# A nanobody against a DUF402 domain-containing protein

The starting design was a 126-residue nanobody (VHH), modelled lying against a DUF402 domain-containing protein from Eubacteriales with its CDR3 loop and part of its framework. All structures here were computed, and every effect on binding reflects a model's judgement of the interface rather than a measurement.

Target sequence: MISMSSNGNIKLWTAQSKIVVDTIESKGIYHVKREFILNKYREISKLFLEPYDWFVGRASKIITPPPGAEYAIWMYANPGMISNYGPGDYIIEAEVPRDNVLMLDEGKWLRILNLSYIPLDSKDEERFKNSIREYGLTHDSQAYTSNFYPALKREITRSWDRLFDDSIKLSEFRMGALWELKREWIKEISEPK

Starting nanobody: QVQLVESGGGLVQAGGSLRLSCAASGRTISDYTVGWFRQAPGKEREIVGAIRISSDETYYADSVRGRVTISRDYAQNTVYLQMNSLKPEDTAVYYCAAAPPFIPLSDPDSRLYNYWGQGTQVTVSS

Folding the sequences together gives this model.
């Protein structure tokens, strides 16, 4: 469900703090920095940084990140699906040139963020769930976060390349990954309803 | 991404009981840890408890220990917060929130939770 402007730019939405909005207004551009992730997740930052570092390594070969961009900005293709915001946050609506965004299956990205397997299809998903159960586990992330299941962890991590395989579909919604968010792309900044 | 909607709030007398619901859509809750938070006027948001859906492991904050129970219903894609022996100091807006399944359940830091509902008001009269 991708909405297009009249010139073919992709409409995207993201919820961001006042600090991000102020940065865009003062500097004309926003880049995600590693320190923001470390500050947010503290002692468990490694578990969040592993998927982000993995993504950066793969995506940088598709769209070269500009200087200053360390991680991707993730935006929604459907504003009704934005749920990650709190009091004082803003909703940013942007129209982003196609060459500046990777449009990716949201379901696959969420599997990666949850340290989980991306299946080829429903049969493969059931096969992997059965493997997890046979090891006495209740969720993929237990295999990923433990030193006791290296074969399962490797299978999970190798499945993540399916993020970039459009022939494999896991969800109906797409997310956009951007290296930077430029002020000139922004159409509206509003408070969440 | 998961969308969450709280319900079941309202006015209740001290000593009473109330069950809050957190209905999820867009994703199955089995992929998440779900936390219940509350925020009283002029106070910071605080954790009430959490459940790791896949394992049914729960955590409860000391302020509510023994008075609340968190449970899940896979068929309804819903998490419940049962509150008993309610006190006026339990008056707050209650939020459910979702986080990755691997976060420590006892960590009270709301920043670990990535998806939030809009909240439901609970008012306990004396």
């Amino acid at each position: 469900m991708i909405s297009m402007s009249s010139n073919g730019n992709i409409k995207l939405w993201t919820a961001q703090s006042k600090i991000v909005v102020d940065t865009i207004e003062s500097k004309g551009i926003y880049h995600v920095k590693r320190e923001f992730i470390l500050n947010k997740y503290r002692e468990i930052s490694k578990l969040f940084l592993e998927p982000y570092d993995w993504f950066v390594g793969r995506a940088s070969k598709i769209i070269t990140p500009p200087p200053g961009a360390e991680y991707a900005i993730w935006m929604y293709a459907n504003p009704g699906m934005i749920s990650n915001y709190g009091p004082g946050d803003y909703i940013i609506e942007a129209e982003v040139p196609r060459d500046n965004v990777l449009m990716l299956d949201e379901g696959k990205w969420l599997r990666i963020l949850n340290l989980s397997y991306i299946p080829l299809d429903s049969k493969d998903e059931e096969r992997f769930k059965n493997s997890i159960r046979e090891y006495g586990l209740t969720h993929d992330s237990q295999a990923y976060t433990s030193n006791f299941y290296p074969a399962l962890k490797r299978e999970i991590t190798r499945s993540w390349d399916r993020l970039f395989d459009d022939s494999i579909k896991l969800s109906e919604f797409r997310m956009g990954a951007l290296w930077e968010l430029k002020r000139e792309w922004i159409k509206e900044i509003s408070e969440p309803k | 991404q998961v969308q969450l909607v709280e319900s079941g709030g309202g006015l209740v007398q001290a000593g009473g009981s109330l069950r809050l619901s957190c209905a999820a859509s867009g994703r199955t809750i089995s992929d998440y840890t779900v936390g219940w938070f509350r925020q009283a006027p002029g106070k910071e948001r605080e954790i009430v408890g959490a459940i790791r859906i896949s394992s049914d492991e729960t955590y409860y904050a000391d302020s509510v220990r023994g008075r609340v129970t968190i449970s899940r219903d896979y068929a309804q894609n819903t998490v419940y917060l049962q509150m008993n022996s309610l006190k006026p100091e339990d008056t707050a807006v209650y939020y459910c929130a979702a986080a990755p399944p691997f976060i420590p359940l006892s960590d009270p830091d709301s920043r670990l939770y990535n998806y939030w509902g809009q909240g439901t008001q609970v008012t306990v009269s004396s």

Numbering runs sequentially along each chain, without an antibody scheme. Mutations always refer to the binder.

In CDR3, F102 lay against target L47, F48, N114 and L115, with P100 on target F48 and both I103 and P104 on target I44. Binder R111, L112 and N114 met the target stretch from N39 to I44. CDR1 reached target L110 and N114, while S54 in CDR2 rested on target T138 and H139. Framework residues, including Q1 and W116, added hydrogen bonds around target Y76 to Y85. This was the first working design, meaning the best so far, on which variants were built and against which they were judged.

## R27->K/F102->G

R27->K/F102->G was predicted to impair binding severely. The model could not place the variant reliably. In CDR1, R27 had touched target L110 near the like-charged target R111, and lysine kept that charge. Glycine removed the whole ring from the hydrophobic patch around target L47 and F48, plausibly the greater loss.

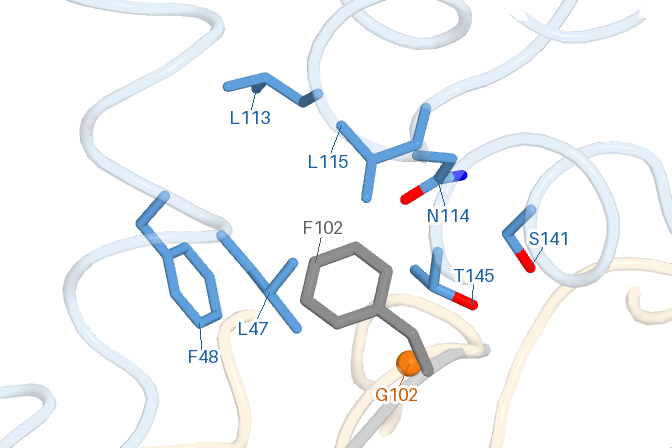
F102->G laid onto the earlier pose near target L47, F48 and L115, with the old side chain gray, the new one orange and target residues blue. In every panel, a dashed line is a polar contact in that particular model; some don't hold up in repeat predictions, and the text doesn't count them.

## P101->A/F102->I/D109->G/R111->S

The CDR3 variant P101->A/F102->I/D109->G/R111->S was predicted to bind far worse. Its position on the target was uncertain. P101 had rested on target N114 and H139, D109 had grazed target K40, and binder R111 had hydrogen-bonded to the target N39 backbone. Isoleucine offered less surface than the F102 ring, and serine lacked arginine's reach, but neither could be blamed alone.

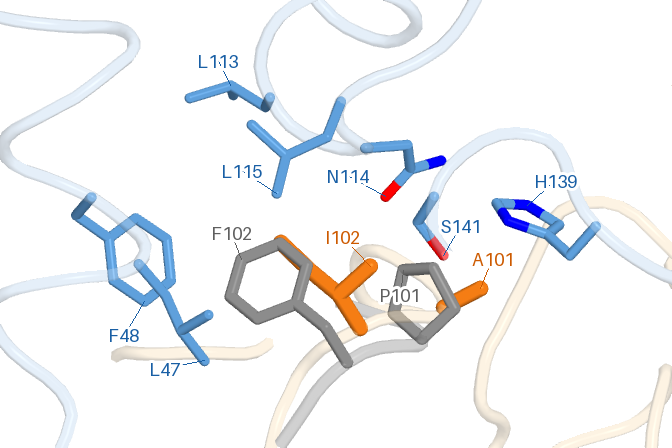
F102->I and P101->A beside target L47, F48, N114 and H139.

## I103->F/Y115->V

For I103->F/Y115->V, the predicted effect was strongly negative. No dependable arrangement emerged. I103 had leaned on target I44, and Y115, at the end of CDR3, had brushed target Y76, S83, N84 and L110. A ring at 103 may have crowded the loop, or valine at 115 may have left it poorly supported.

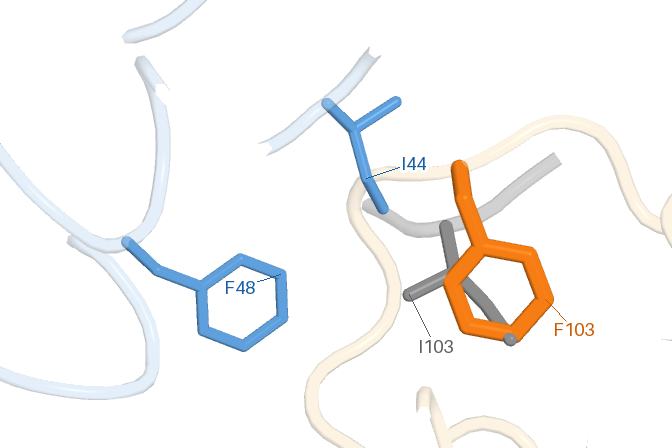
I103->F overlaid on the earlier pose, with target I44 and F48.

## F102->V/D109->N

F102->V/D109->N was much less likely to bind, by the model. The complex was left poorly defined. Asparagine removed a charge from a position that only skimmed target K40. Valine, though hydrophobic, was probably too short to span target L47, F48 and L115 as phenylalanine had.

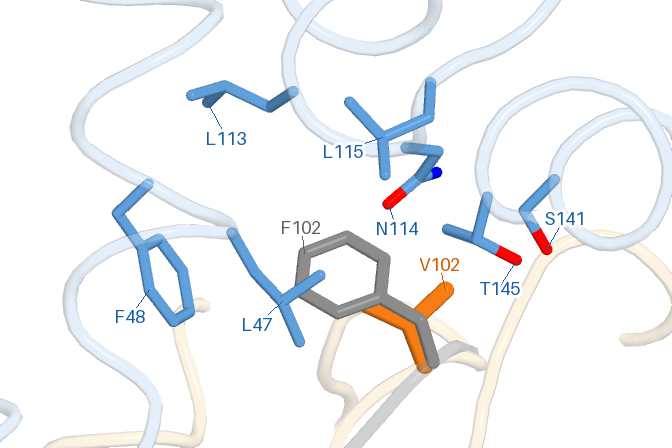
F102->V among target L47, F48, N114 and L115.

## Y32->A/S54->V/D107->E/D109->E

Y32->A/S54->V/D107->E/D109->E was predicted to be very harmful. The model found no convincing placement. In CDR1, Y32 had only lightly touched target L110 and N114. Valine put a branched, nonpolar group where serine had met the polar target T138 and H139. Both glutamates kept their negative charge, so any repulsion between position 107 and target E43 would have remained.

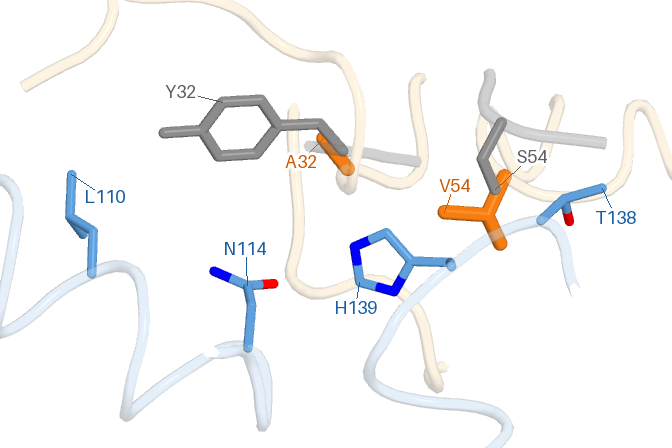
S54->V and Y32->A with target L110, N114, T138 and H139.

## P100->V/F102->M/D109->L/L112->M

P100->V/F102->M/D109->L/L112->M was predicted to impair binding greatly. Its docking was unresolved. Flexible methionines replaced both the F102 ring and L112, which had nestled against target Y41 and I44. Valine removed proline's backbone restraint beside target F48, and leucine removed the charge near target K40. Hydrophobic character alone was apparently not enough.

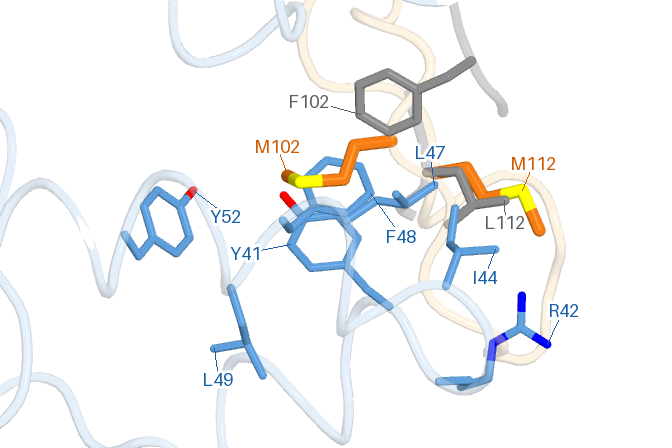
F102->M and L112->M superposed on the earlier pose, near target Y41, I44, L47 and F48.

## Y32->I/F102->I

With Y32->I/F102->I, the nanobody was predicted to bind much worse. No trustworthy contacts could be read from it. Both aromatic rings gave way to isoleucine, one at the fringe near target L110 and one against target L47 and F48. The more extensive contacts of F102 made it the likelier cause.

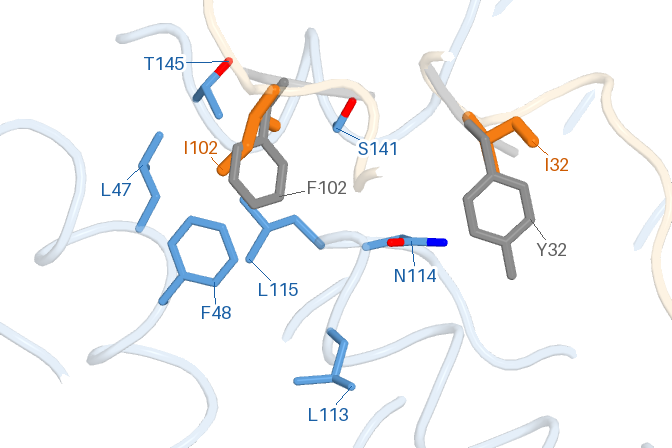
F102->I and Y32->I placed on the earlier pose, with target L47, F48, L113 and N114.

## Y32->L/P100->L

The predicted effect of Y32->L/P100->L was heavily negative. The model did not settle on a binding mode. Leucine was chemically a reasonable partner for target F48, which P100 had touched, and for target L110 near Y32. The old contacts therefore did not explain the result.

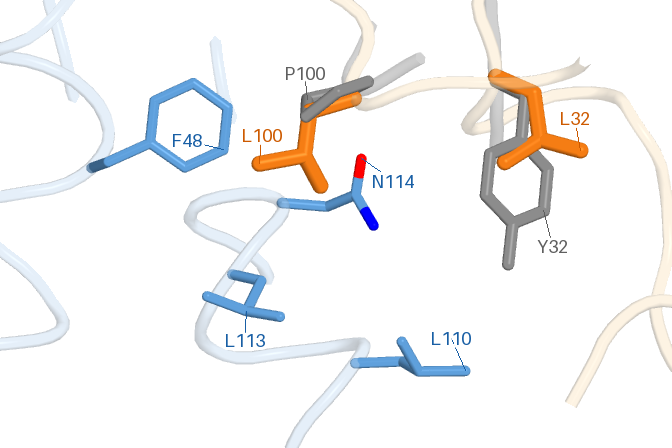
P100->L and Y32->L beside target F48, L110, L113 and N114.

## P100->L/F102->Y

P100->L/F102->Y was far less likely to bind, by the model. Its orientation remained in doubt. Tyrosine kept the ring at 102 but added a hydroxyl, which may have lacked a partner among target L47, F48 and L115. The loss of proline beside target F48 could also have altered the loop.

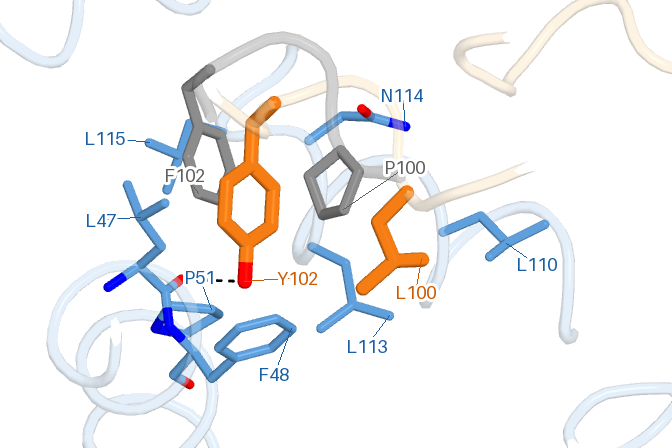
F102->Y and P100->L with target L47, F48, L113 and L115.

## D31->E/F102->I/D107->Y/D109->E

D31->E/F102->I/D107->Y/D109->E was predicted to be highly harmful. No reliable complex was obtained. D31 in CDR1 had bonded to target N114 through its backbone, which glutamate could in principle also do, and position 109 stayed acidic. Tyrosine removed the like charge near target E43, but any benefit was outweighed, perhaps by the loss of the F102 ring.

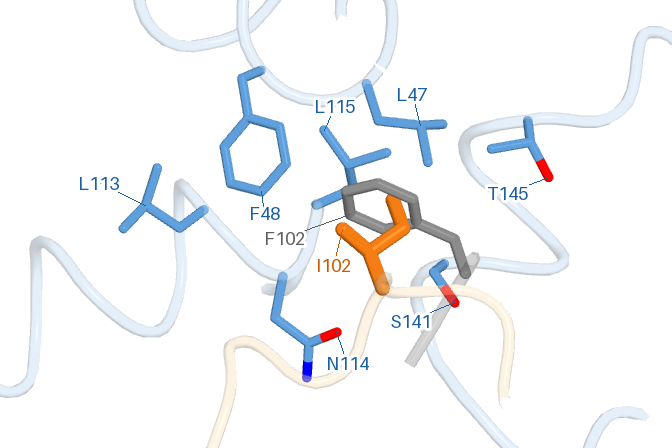
F102->I near target L47, F48, L115 and S141.

## S54->H/F102->I

S54->H/F102->I was predicted to bind far worse. The interface could not be defined with confidence. Histidine brought a ring to the spot where a small serine had met target T138 and H139, while isoleucine took one away from target L47 and F48. Crowding at the first site or underfilling at the second could have been responsible.

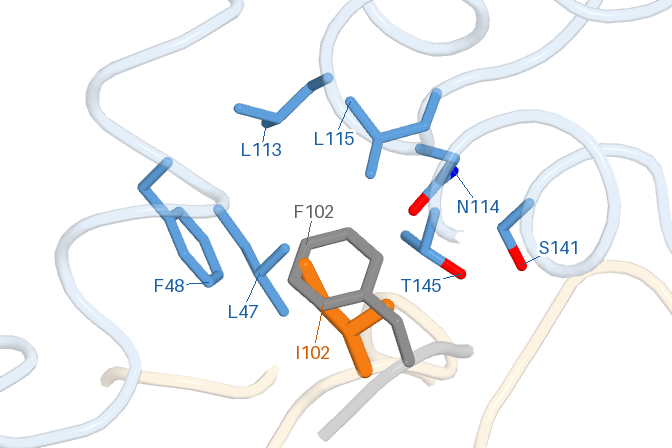
F102->I with target L47, F48, L113 and N114.

## Y32->I/S54->L

Y32->I/S54->L was predicted to impair binding sharply. Although CDR3 was unchanged, the model lost a clear placement. Leucine may have been too large or too nonpolar for target T138 and H139. Y32 had only marginal target contacts, but isoleucine there might have disturbed the binder's own packing.

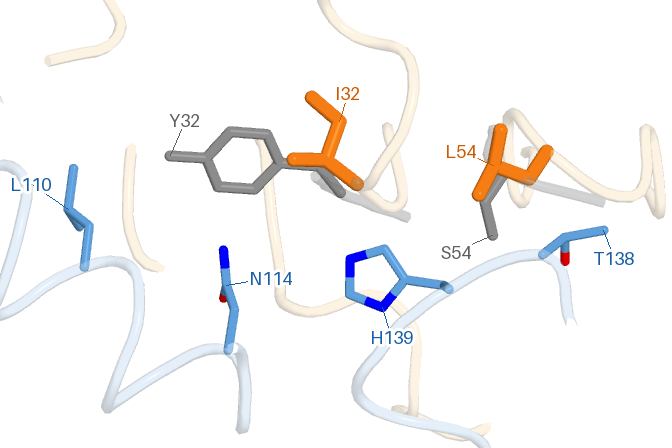
S54->L and Y32->I beside target L110, N114, T138 and H139.

## P101->A/I103->L

P101->A/I103->L was predicted to improve binding, and it became the working design. A101 still touched target H139 but no longer packed against target N114, and L103 only grazed target I44. Binder Q1 traded its packing on target E106 and its bond to the M81 backbone for packing on I82 and hydrogen bonds to S83. Binder D31 lost its bond to target N114.

The lighter local contacts did not explain the gain, though the loop may have seated more comfortably. P101->A had also appeared in a much poorer variant, so its company evidently mattered.

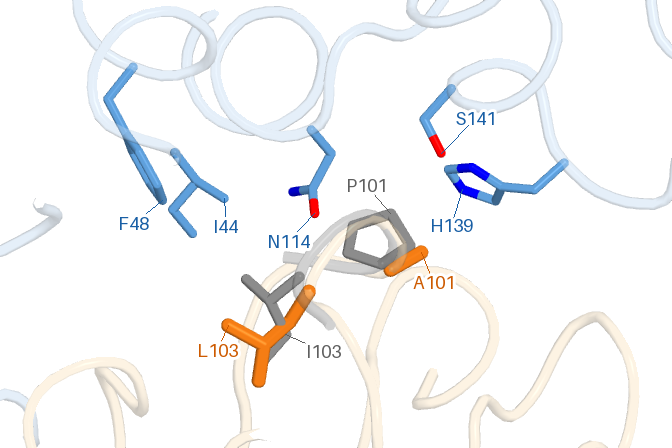
P101->A and I103->L with target I44, F48, N114 and H139.

## S54->N/F102->Y/L112->Q/N114->G

S54->N/F102->Y/L112->Q/N114->G was predicted to bind much worse than the new working design. Its placement was unreliable. Binder L112 had packed against target Y41 and binder N114 had hydrogen-bonded to it, so polar glutamine and a bare glycine probably undermined that site together. The variant also enlarged the residue facing target T138 and H139, and added a hydroxyl to F102, whose contacts now included target S141.

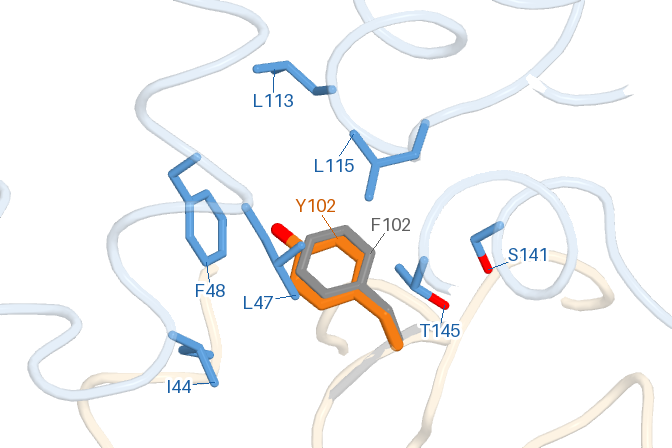
F102->Y set onto the earlier pose, near target L47, F48, L115 and S141.

## F102->W/D109->S

For F102->W/D109->S, the predicted effect was positive, and both mutations were carried forward. W102 kept the packing on target L47, F48, N114, L115 and S141 and added a hydrogen bond to the target L113 backbone. S109 made no steady contact, giving up the salt bridge that D109 had formed with target R42 in the previous working design.

The backbones of binder D31 and A101 gained bonds to target N114, and binder R111 bonded to the target K40 backbone, while P104 lost its packing on target I44. Tryptophan's broad ring and NH donor offered a plausible explanation for the gain, although the mutations were not tested separately.

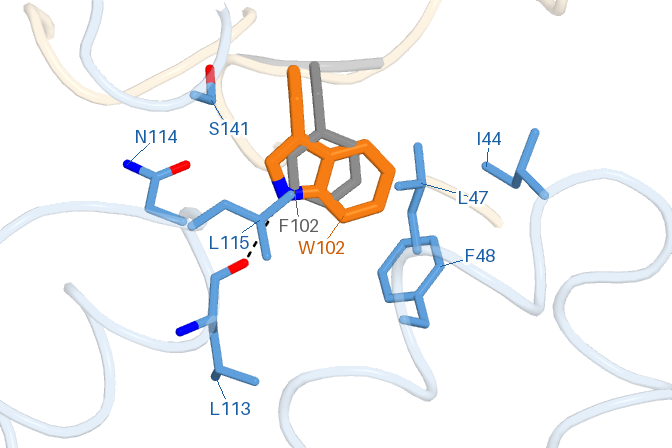
F102->W among target L47, F48, L113, N114, L115 and S141.

## D31->Y/R111->W

D31->Y/R111->W was predicted to be severely harmful. The model no longer gave a credible complex. Binder R111 had bonded to the target K40 backbone and lain against target R42 despite their like charges. Tryptophan removed that repulsion but lacked arginine's flexible reach. Tyrosine at 31 may also have displaced the backbone that bonded to target N114.

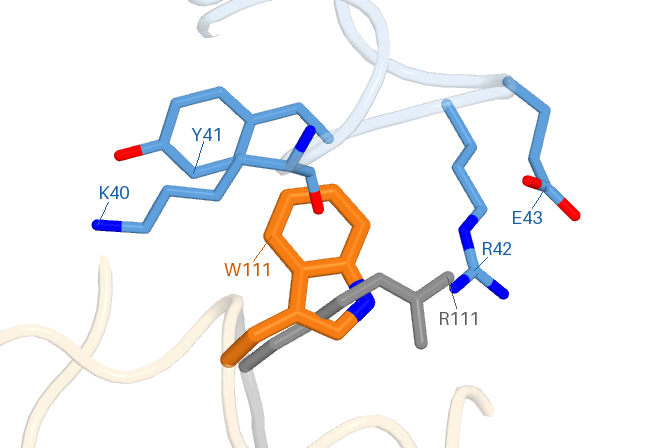
R111->W overlaid on the earlier pose, with target K40, Y41, R42 and E43.

## S54->V/A101->G

By the model, S54->V/A101->G was much less likely to bind. Where it would sit was unclear. Both original residues had touched target H139. Glycine removed the methyl group at 101 and may have loosened the backbone that bonded to target N114, while valine again added nonpolar bulk at 54.

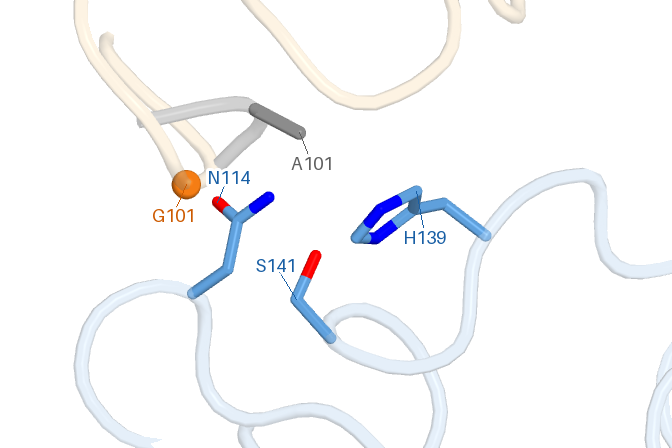
A101->G laid over the earlier pose, near target N114, H139 and S141.

## Y32->S/T33->I/I53->V/P100->L

Y32->S/T33->I/I53->V/P100->L was predicted to bind better and became the working design. L100 extended proline's contact with target F48 to target L113 and N114. S32 lost the faint touch on target L110, and neither position 33 in CDR1 nor 53 in CDR2 had steady target contacts before or after.

The nanobody shifted, bringing L103 onto target F48. Binder Q1 left target Y76, lost its bond to the S83 backbone and packed on M81 and F173. P100->L had appeared in two much poorer variants, so its fit may have depended on the smaller residue at 32 or on the remodelled CDR3.

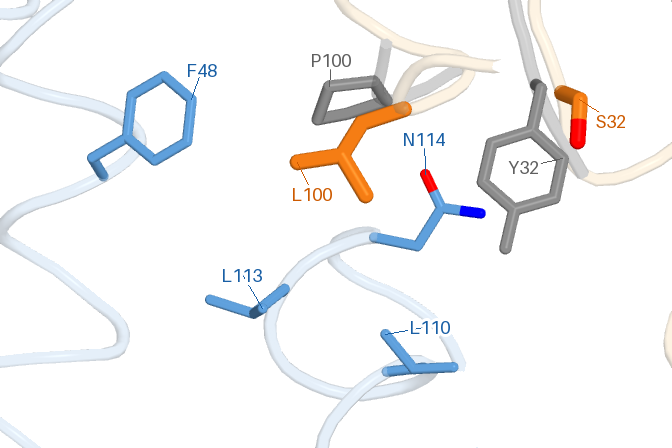
P100->L and Y32->S with target F48, L110, L113 and N114.

## The resulting design

The best design overall carried Y32->S/T33->I/I53->V/P100->L/P101->A/F102->W/I103->L/D109->S. It was predicted to bind far better than the start, with a confidently modelled interface.

Final nanobody: QVQLVESGGGLVQAGGSLRLSCAASGRTISDSIVGWFRQAPGKEREIVGAIRVSSDETYYADSVRGRVTISRDYAQNTVYLQMNSLKPEDTAVYYCAAALAWLPLSDPSSRLYNYWGQGTQVTVSS

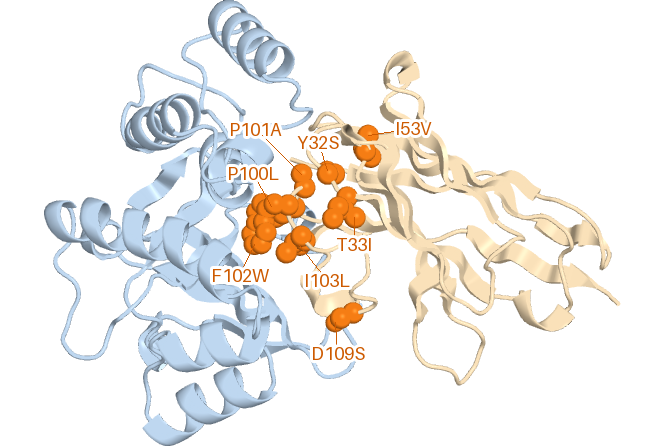
The whole final complex, with the target pale blue, the binder pale orange and side chains that differ from the start as orange spheres.

## What the predictions favored

The predictions favored a hydrophobic CDR3 segment covering target I44, L47, F48, L113 and L115. At its centre was a large aromatic at 102, best as a tryptophan that also bonded to the target backbone. Leucines at 100 and 103 flanked it, and alanine at 101 touched target H139. The backbones of binder 31 and 101 bonded to target N114.

Around this core, the favored design kept a small serine at 54 against target T138 and H139, arginine at 111 reaching the target K40 backbone, and leucine at 112 on target Y41 and I44. Binder Y115 rested on target L110, binder N114 and W116 bonded to target S83, and Q1 lay on target M81 and F173. Neither a ring at 32 nor an acid at 109 was required.

The predictions argued against glycine, aliphatic residues, methionine or tyrosine at 102, larger residues at 54, glycine at 101, phenylalanine at 103, and replacing binder R111 or L112. Every variant combined mutations, so these cautions were inferences, strongest for the repeatedly changed positions 102 and 54.